Target, Glutaredoxin 1: MMIEIYGKTQCPFCDKAKQLCEREGLDFVYKQLDTDFTREDLFEQFPGARTFPQIKFDGENIGGYTELVAKLES

Starting antibody Fv, with heavy (HC) and light (LC) chains each numbered sequentially: VH: QVQLVQSGAEVKKPGASVKVSCKAFGYTFTNFTMHWVRQAPGQGLEWVGWIRFDDDGTNYAQKFQGRVTMTRDTSISTAYMELSRLRSDDTAVYYCARHIRYRLHNRIWGQGTMVTVSS VL: DIQMTQSPSSVSASVGDRVTIACRASESTAILLNWYQQRPGKAPQLLIYAASKLHSGVPSRFSGSGSGTDFTLTINSLQPEDFATYYCQQYDLDPFTFGGGTKLEIK

Folding the sequences together gives this model.
Amino acid sequence: MMIEIYGKTQCPFCDKAKQLCEREGLDFVYKQLDTDFTREDLFEQFPGARTFPQIKFDGENIGGYTELVAKLES
Amino acid sequence: QVQLVQSGAEVKKPGASVKVSCKAFGYTFTNFTMHWVRQAPGQGLEWVGWIRFDDDGTNYAQKFQGRVTMTRDTSISTAYMELSRLRSDDTAVYYCARHIRYRLHNRIWGQGTMVTVSS
Amino acid sequence: DIQMTQSPSSVSASVGDRVTIACRASESTAILLNWYQQRPGKAPQLLIYAASKLHSGVPSRFSGSGSGTDFTLTINSLQPEDFATYYCQQYDLDPFTFGGGTKLEIK
Repeated sequence: MMIEIYGKTQCPFCDKAKQLCEREGLDFVYKQLDTDFTREDLFEQFPGARTFPQIKFDGENIGGYTELVAKLES
Repeated sequence: QVQLVQSGAEVKKPGASVKVSCKAFGYTFTNFTMHWVRQAPGQGLEWVGWIRFDDDGTNYAQKFQGRVTMTRDTSISTAYMELSRLRSDDTAVYYCARHIRYRLHNRIWGQGTMVTVSS
Repeated sequence: DIQMTQSPSSVSASVGDRVTIACRASESTAILLNWYQQRPGKAPQLLIYAASKLHSGVPSRFSGSGSGTDFTLTINSLQPEDFATYYCQQYDLDPFTFGGGTKLEIK
């Protein structure tokens, strides 16, 4: 299981996603806007994205924090 | 079947420390997080913190920061919670709890360890 | 910290009754809310997780609903074994916090 979190600064849901993965010992990578990717990269990887974070779960776009929670609790 | 078995009851004086153990049976002891929760007599439940077993990362509730230390020994599948500078209001049953792999909610609880702090 | 306010603090009911217990969070916990049942002298036992999902082995007369800040546990057709104390708990944000409990007593 590999989780990729595309986040930005001053983003409570990004912080929650990171905290969740850290607490549960999940394999994850946190990517920071303007350090690890550009806004253009985000739109290419996540067509139609309107919010942060954007999350890949085993390479699949699943949405944001709420969808990660639902996925892990399914 | 995963089972959590905790150490026996303790009686301590104010200012002392207590170390409670929680041994896991029936599962490989990796890749999970152990939570500690306490309950004062006749009161509700209060979260103390968690420890991650694979790398011993921790997070403690602010009221316990500086007084609690959580550790683990993966070779004997055991988690520990040590609370120092005990006060009478630390009297409580202390529970360990963990989730089953890929679940966020704690489904498995230890039987509880009564810690009594009295002069 | 997310404060969890649980109501009522106690309720008297008869076997066969329907009981509803409310839990309110001071800020959103998404769906990350547990309901526990605790009998005297025992560890809490999970009933509902993710606000509405029944834990394995829990009778279908228990149900949970809600998201965000307002959550409800409903017990349909109370049985003698249901008289216990019930707690909600958010597990969205550290520190995890519990409601104050609801003691369900036989009338």

All structures here are modeled, so every effect on binding is a prediction, not a measurement.

## Mutant 1

The predicted effect of HC D54→S + LC D92→I on binding is detrimental. In CDR-L3, LC D92 forms a salt bridge with target K16 and a hydrogen bond with target Y65, while HC D54 only grazes target G25. The mutant cannot be placed reliably. Isoleucine can make neither polar bond, which makes it the likelier cause. The starting design remains the current lead.

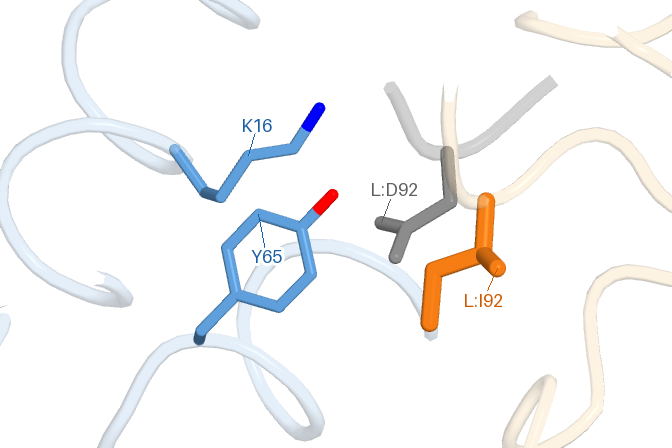
LC D92→I near target K16 and Y65, with the old side chain gray, the new one orange and target residues blue. In every panel, a dashed line is a polar contact in that particular model; some don't hold up in repeat predictions, and the text doesn't count them.

## Mutant 2

With HC L104→R + HC H105→Y, the binder likely ranks below the current lead. In CDR-H3, HC L104 nestles against target L20, E24, L72 and E73, and HC H105 hydrogen-bonds to that same E73. Arginine only brushes target E73, and tyrosine finds no lasting partner. Either loss could matter.

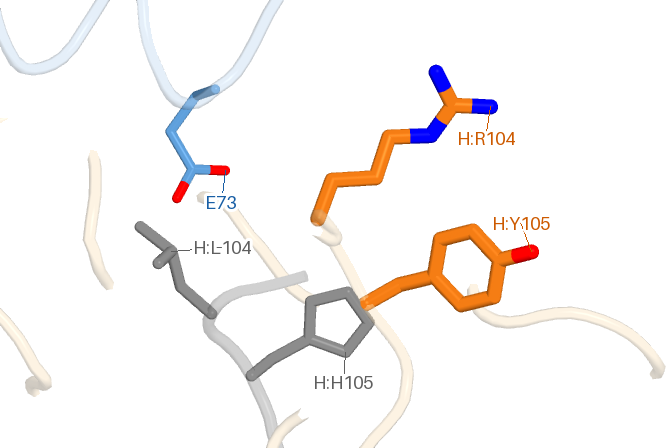
HC L104→R + HC H105→Y near target E73, with the old binder overlaid on the new pose.

## Mutant 3

Carrying HC L104→R + LC D92→F, the binder is predicted to be severely impaired relative to the current lead. No dependable bound structure emerges. Plausibly, two sites suffer at once: a charge enters the partly hydrophobic patch at target L20 and L72, and phenylalanine cannot reproduce the polar bonds to target K16 and Y65.

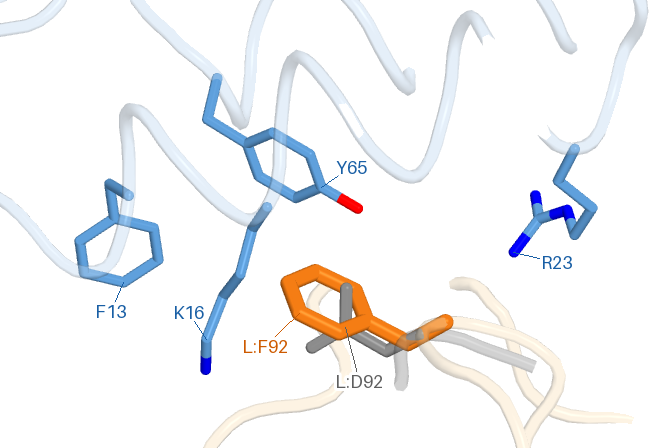
LC D92→F with target F13, K16, R23 and Y65.

## Mutant 4

The computed outcome of HC R52→G is no real change in binding. The CDR-H2 arginine hydrogen-bonds to the backbone of target E22 and rests on target G25, whereas glycine merely skims target R23. LC D94 also loses its contact with target Q19 and its salt bridge with target R23. The contacts do not explain why this costs so little. The mutation is not kept.

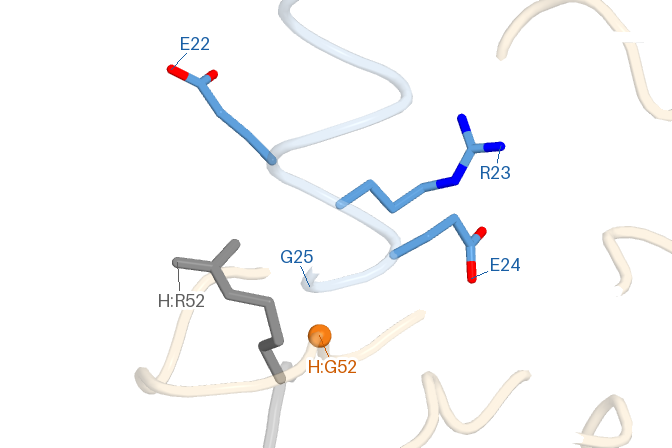
HC R52→G beside target E22, R23, E24 and G25.

## Mutant 5

HC L104→H has an unfavorable predicted effect on binding. Histidine gains a hydrogen bond to target E24 but gives up leucine's contacts with target L20 and L72. The hydrogen bonds from HC T33 to the target R23 backbone and from HC H105 to target E73 also disappear. A new polar bond apparently cannot repay these losses.

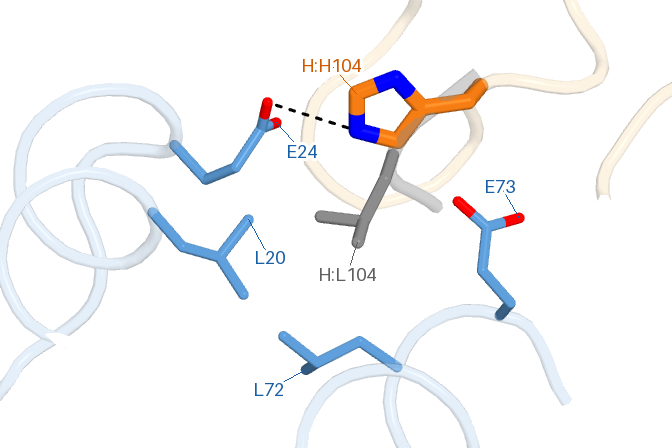
HC L104→H among target L20, E24, L72 and E73.

## Mutant 6

With HC Y102→R + HC L104→I, the binder is expected to rank above the current lead. HC Y102 lies against target M1, while its replacement only grazes target L72. Isoleucine retains leucine's contacts with target L20, E24 and E73, but not L72. The contacts offer no clear reason for the gain, and neither mutation can be credited alone. This mutant becomes the current lead.

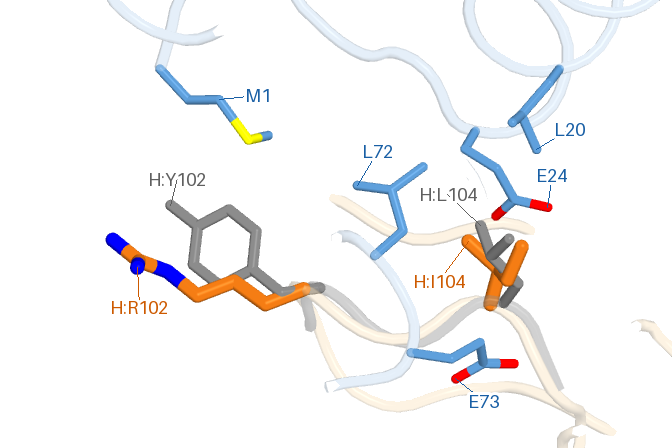
HC Y102→R + HC L104→I with target M1, L20, E24, L72 and E73.

## Mutant 7

Carrying HC I104→T + LC L93→F, the binder has weaker predicted binding than the current lead. Threonine hydrogen-bonds to target E73 but no longer reaches target L20, and LC A50 parts from target E73. Phenylalanine lies against target K16 and Q19, where leucine only brushed Q19. As in mutant 5, lost hydrophobic packing may outweigh the additions.

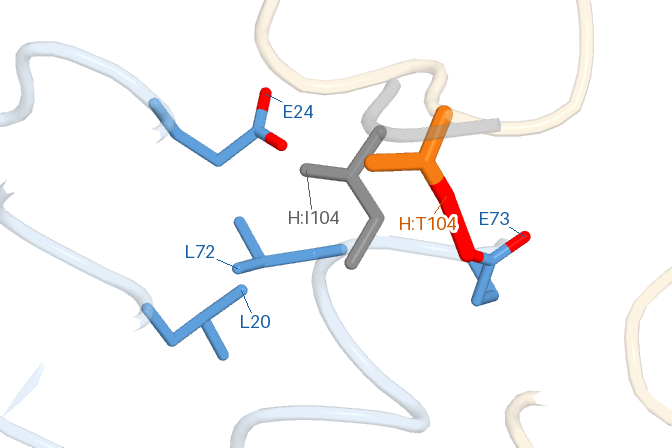
HC I104→T among target L20, E24, L72 and E73.

## Mutant 8

The modeled outcome of HC D54→N + HC I104→W is a large loss of binding. HC position 54 has no stable partner before or after. Tryptophan touches target L20, E24 and E73 just as isoleucine does, but HC H105 loses its backbone hydrogen bond to target E73, and LC D94 leaves target Q19. The bulky ring may disturb the surrounding fit.

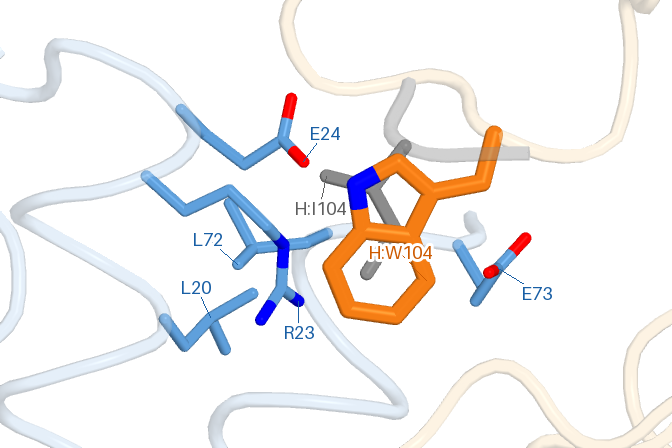
HC I104→W with target L20, R23, E24, L72 and E73.

## Mutant 9

The effect of HC W50→M + LC K53→R on binding is predicted to be detrimental. Methionine, like tryptophan, lies against target R23. LC R53 keeps lysine's hydrogen bond to the target E73 backbone and adds contact with target S74. LC D94 loses target Q19 and R23, though mutant 4 tolerates that. Target R23 may prefer a flat aromatic neighbor, but this pair does not isolate the cause.

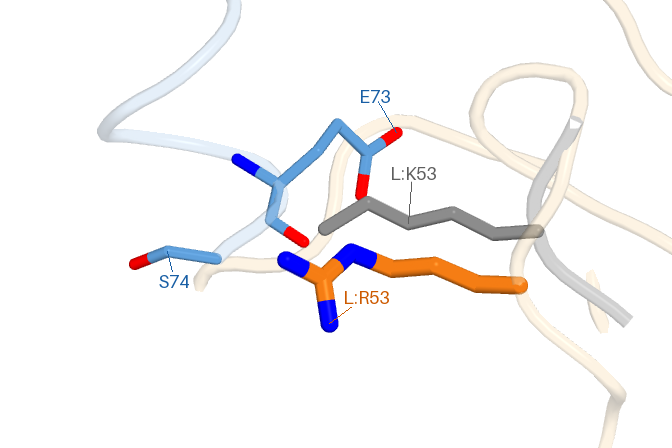
LC K53→R beside target E73 and S74.

## Mutant 10

With LC A30→V + LC D94→R, the binder likely ranks far below the current lead. LC A30 only skims target V69, whereas LC D94 contacts target Q19 and forms a salt bridge with target R23. The mutant has no trustworthy placement. Reversing the charge would set arginine against arginine, so repulsion is a reasonable inference.

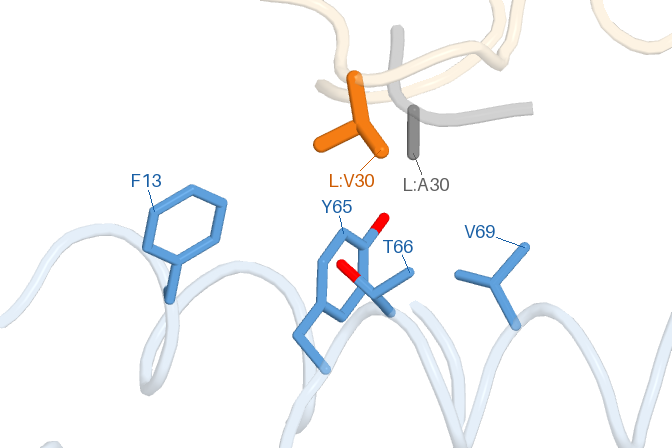
LC A30→V with target F13, Y65, T66 and V69.

## Mutant 11

Carrying HC I104→L + LC L32→I, the binder is impaired in modeled binding relative to the current lead. Both positions keep their partners: target L20, E24 and E73 for HC 104, and target V69 for LC 32. Elsewhere, LC I31 and LC Y49 gain packing, but HC H105 loses its packing and backbone hydrogen bond with target E73, and the LC S28 backbone releases target K16. Side-chain branching may affect how the loops settle.

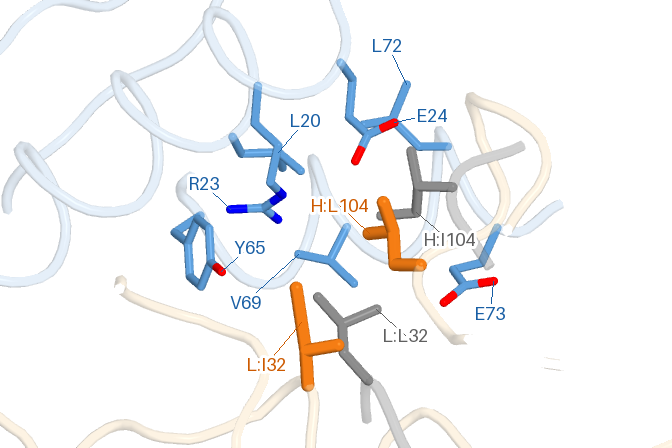
HC I104→L + LC L32→I with target residues including L20, E24, V69 and E73.

## Mutant 12

The predicted outcome of HC H105→R + LC K53→Q is a steep loss of binding. Both original residues engage target E73: histidine through packing and hydrogen bonds, lysine through a hydrogen bond to its backbone. The mutant's placement is too uncertain to read new contacts. Changing two partners of one glutamate may undo this side of the interface.

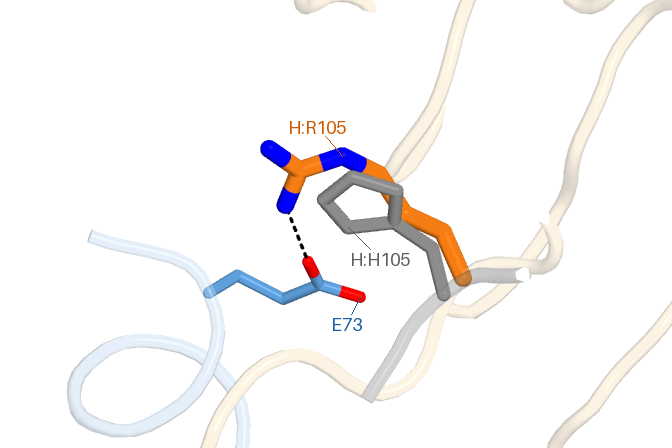
HC H105→R beside target E73.

## Mutant 13

The computed effect of LC A30→V on binding is favorable. Where alanine hardly reaches target V69, the larger CDR-L1 valine sits against target Y65 and T66. Covering more of this helix appears to outweigh the lost backbone hydrogen bond from LC S28 to target K16. The result also implicates LC D94→R in mutant 10. LC V30 joins the current lead.

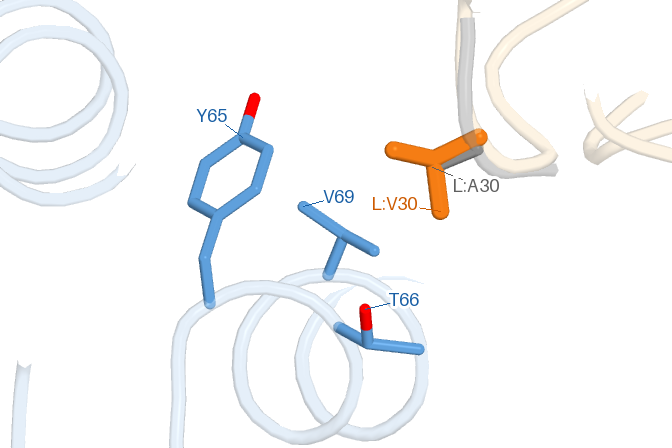
LC A30→V beside target Y65, T66 and V69.

## Mutant 14

With LC D92→E, the binder is expected to rank below the current lead. Glutamate preserves the salt bridge with target K16 and still touches target Y65, but the hydrogen bond to Y65 is gone. The extra methylene probably leaves the carboxylate unable to serve both partners.

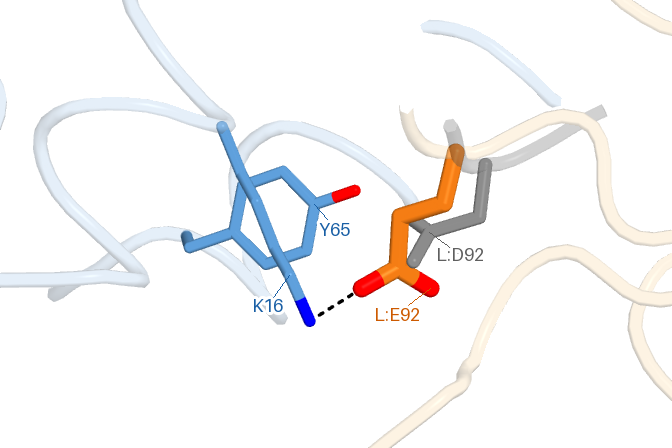
LC D92→E beside target K16 and Y65.

## Mutant 15

Carrying HC I100→K + HC R101→I, the binder improves on the current lead in predicted binding. Neither original residue holds a steady target contact. Now HC K100 hydrogen-bonds to the backbone of target E24, while HC I101 bonds to that glutamate through its own backbone and lies against target E24, L72 and E73. HC I104 gives up target E24 and E73, suggesting that CDR-H3 resettles. Both mutations are kept, with their separate contributions unknown.

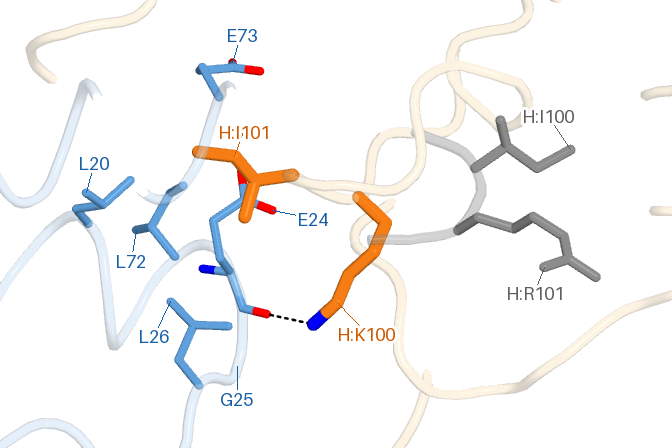
HC I100→K + HC R101→I near target residues including E24, L72 and E73, with the old binder overlaid on the new pose.

## Final design

Mutant 15 is the best overall, with far better predicted binding than the start. It carries HC I100→K + HC R101→I + HC Y102→R + HC L104→I + LC A30→V.

Final sequence: VH: QVQLVQSGAEVKKPGASVKVSCKAFGYTFTNFTMHWVRQAPGQGLEWVGWIRFDDDGTNYAQKFQGRVTMTRDTSISTAYMELSRLRSDDTAVYYCARHKIRRIHNRIWGQGTMVTVSS VL: DIQMTQSPSSVSASVGDRVTIACRASESTVILLNWYQQRPGKAPQLLIYAASKLHSGVPSRFSGSGSGTDFTLTINSLQPEDFATYYCQQYDLDPFTFGGGTKLEIK

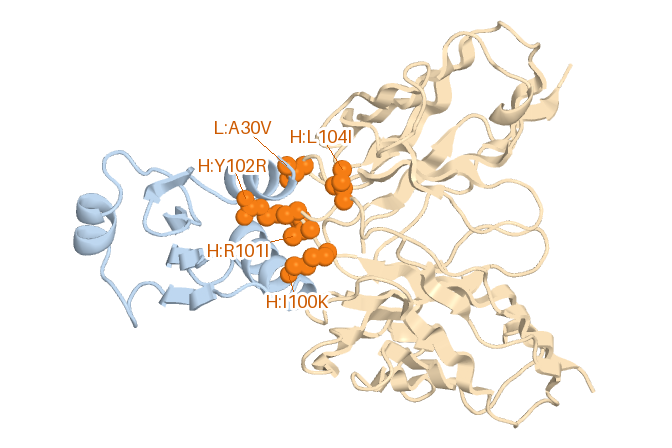
The final complex, with the target pale blue, the binder pale orange and side chains that differ from the start as orange spheres.

## What the target wants

The predictions favor aliphatic packing surrounded by well-placed polar bonds. The patch at target L20, E24, L72 and E73 suits a medium-sized hydrophobic side chain from CDR-H3, a role that passes largely from HC I104 to HC I101. Target Y65, T66 and V69 suit the aliphatic LC V30, I31 and L32.

Around these, the models favor aspartate at LC 92 for target K16 and Y65, and LC D94 with the aromatic HC W50 and LC F96 for target R23. In the final model, target E24 takes hydrogen bonds from HC H99, K100 and I101, while target E73 pairs with LC Y91 and the basic HC R107.

The predictions argue against lengthening LC D92 or placing histidine at HC 104. Paired mutations also caution against a positive charge at LC 94, hydrophobic residues at LC 92, other polar or bulky residues at HC 104, and replacing HC H105 and LC K53 together.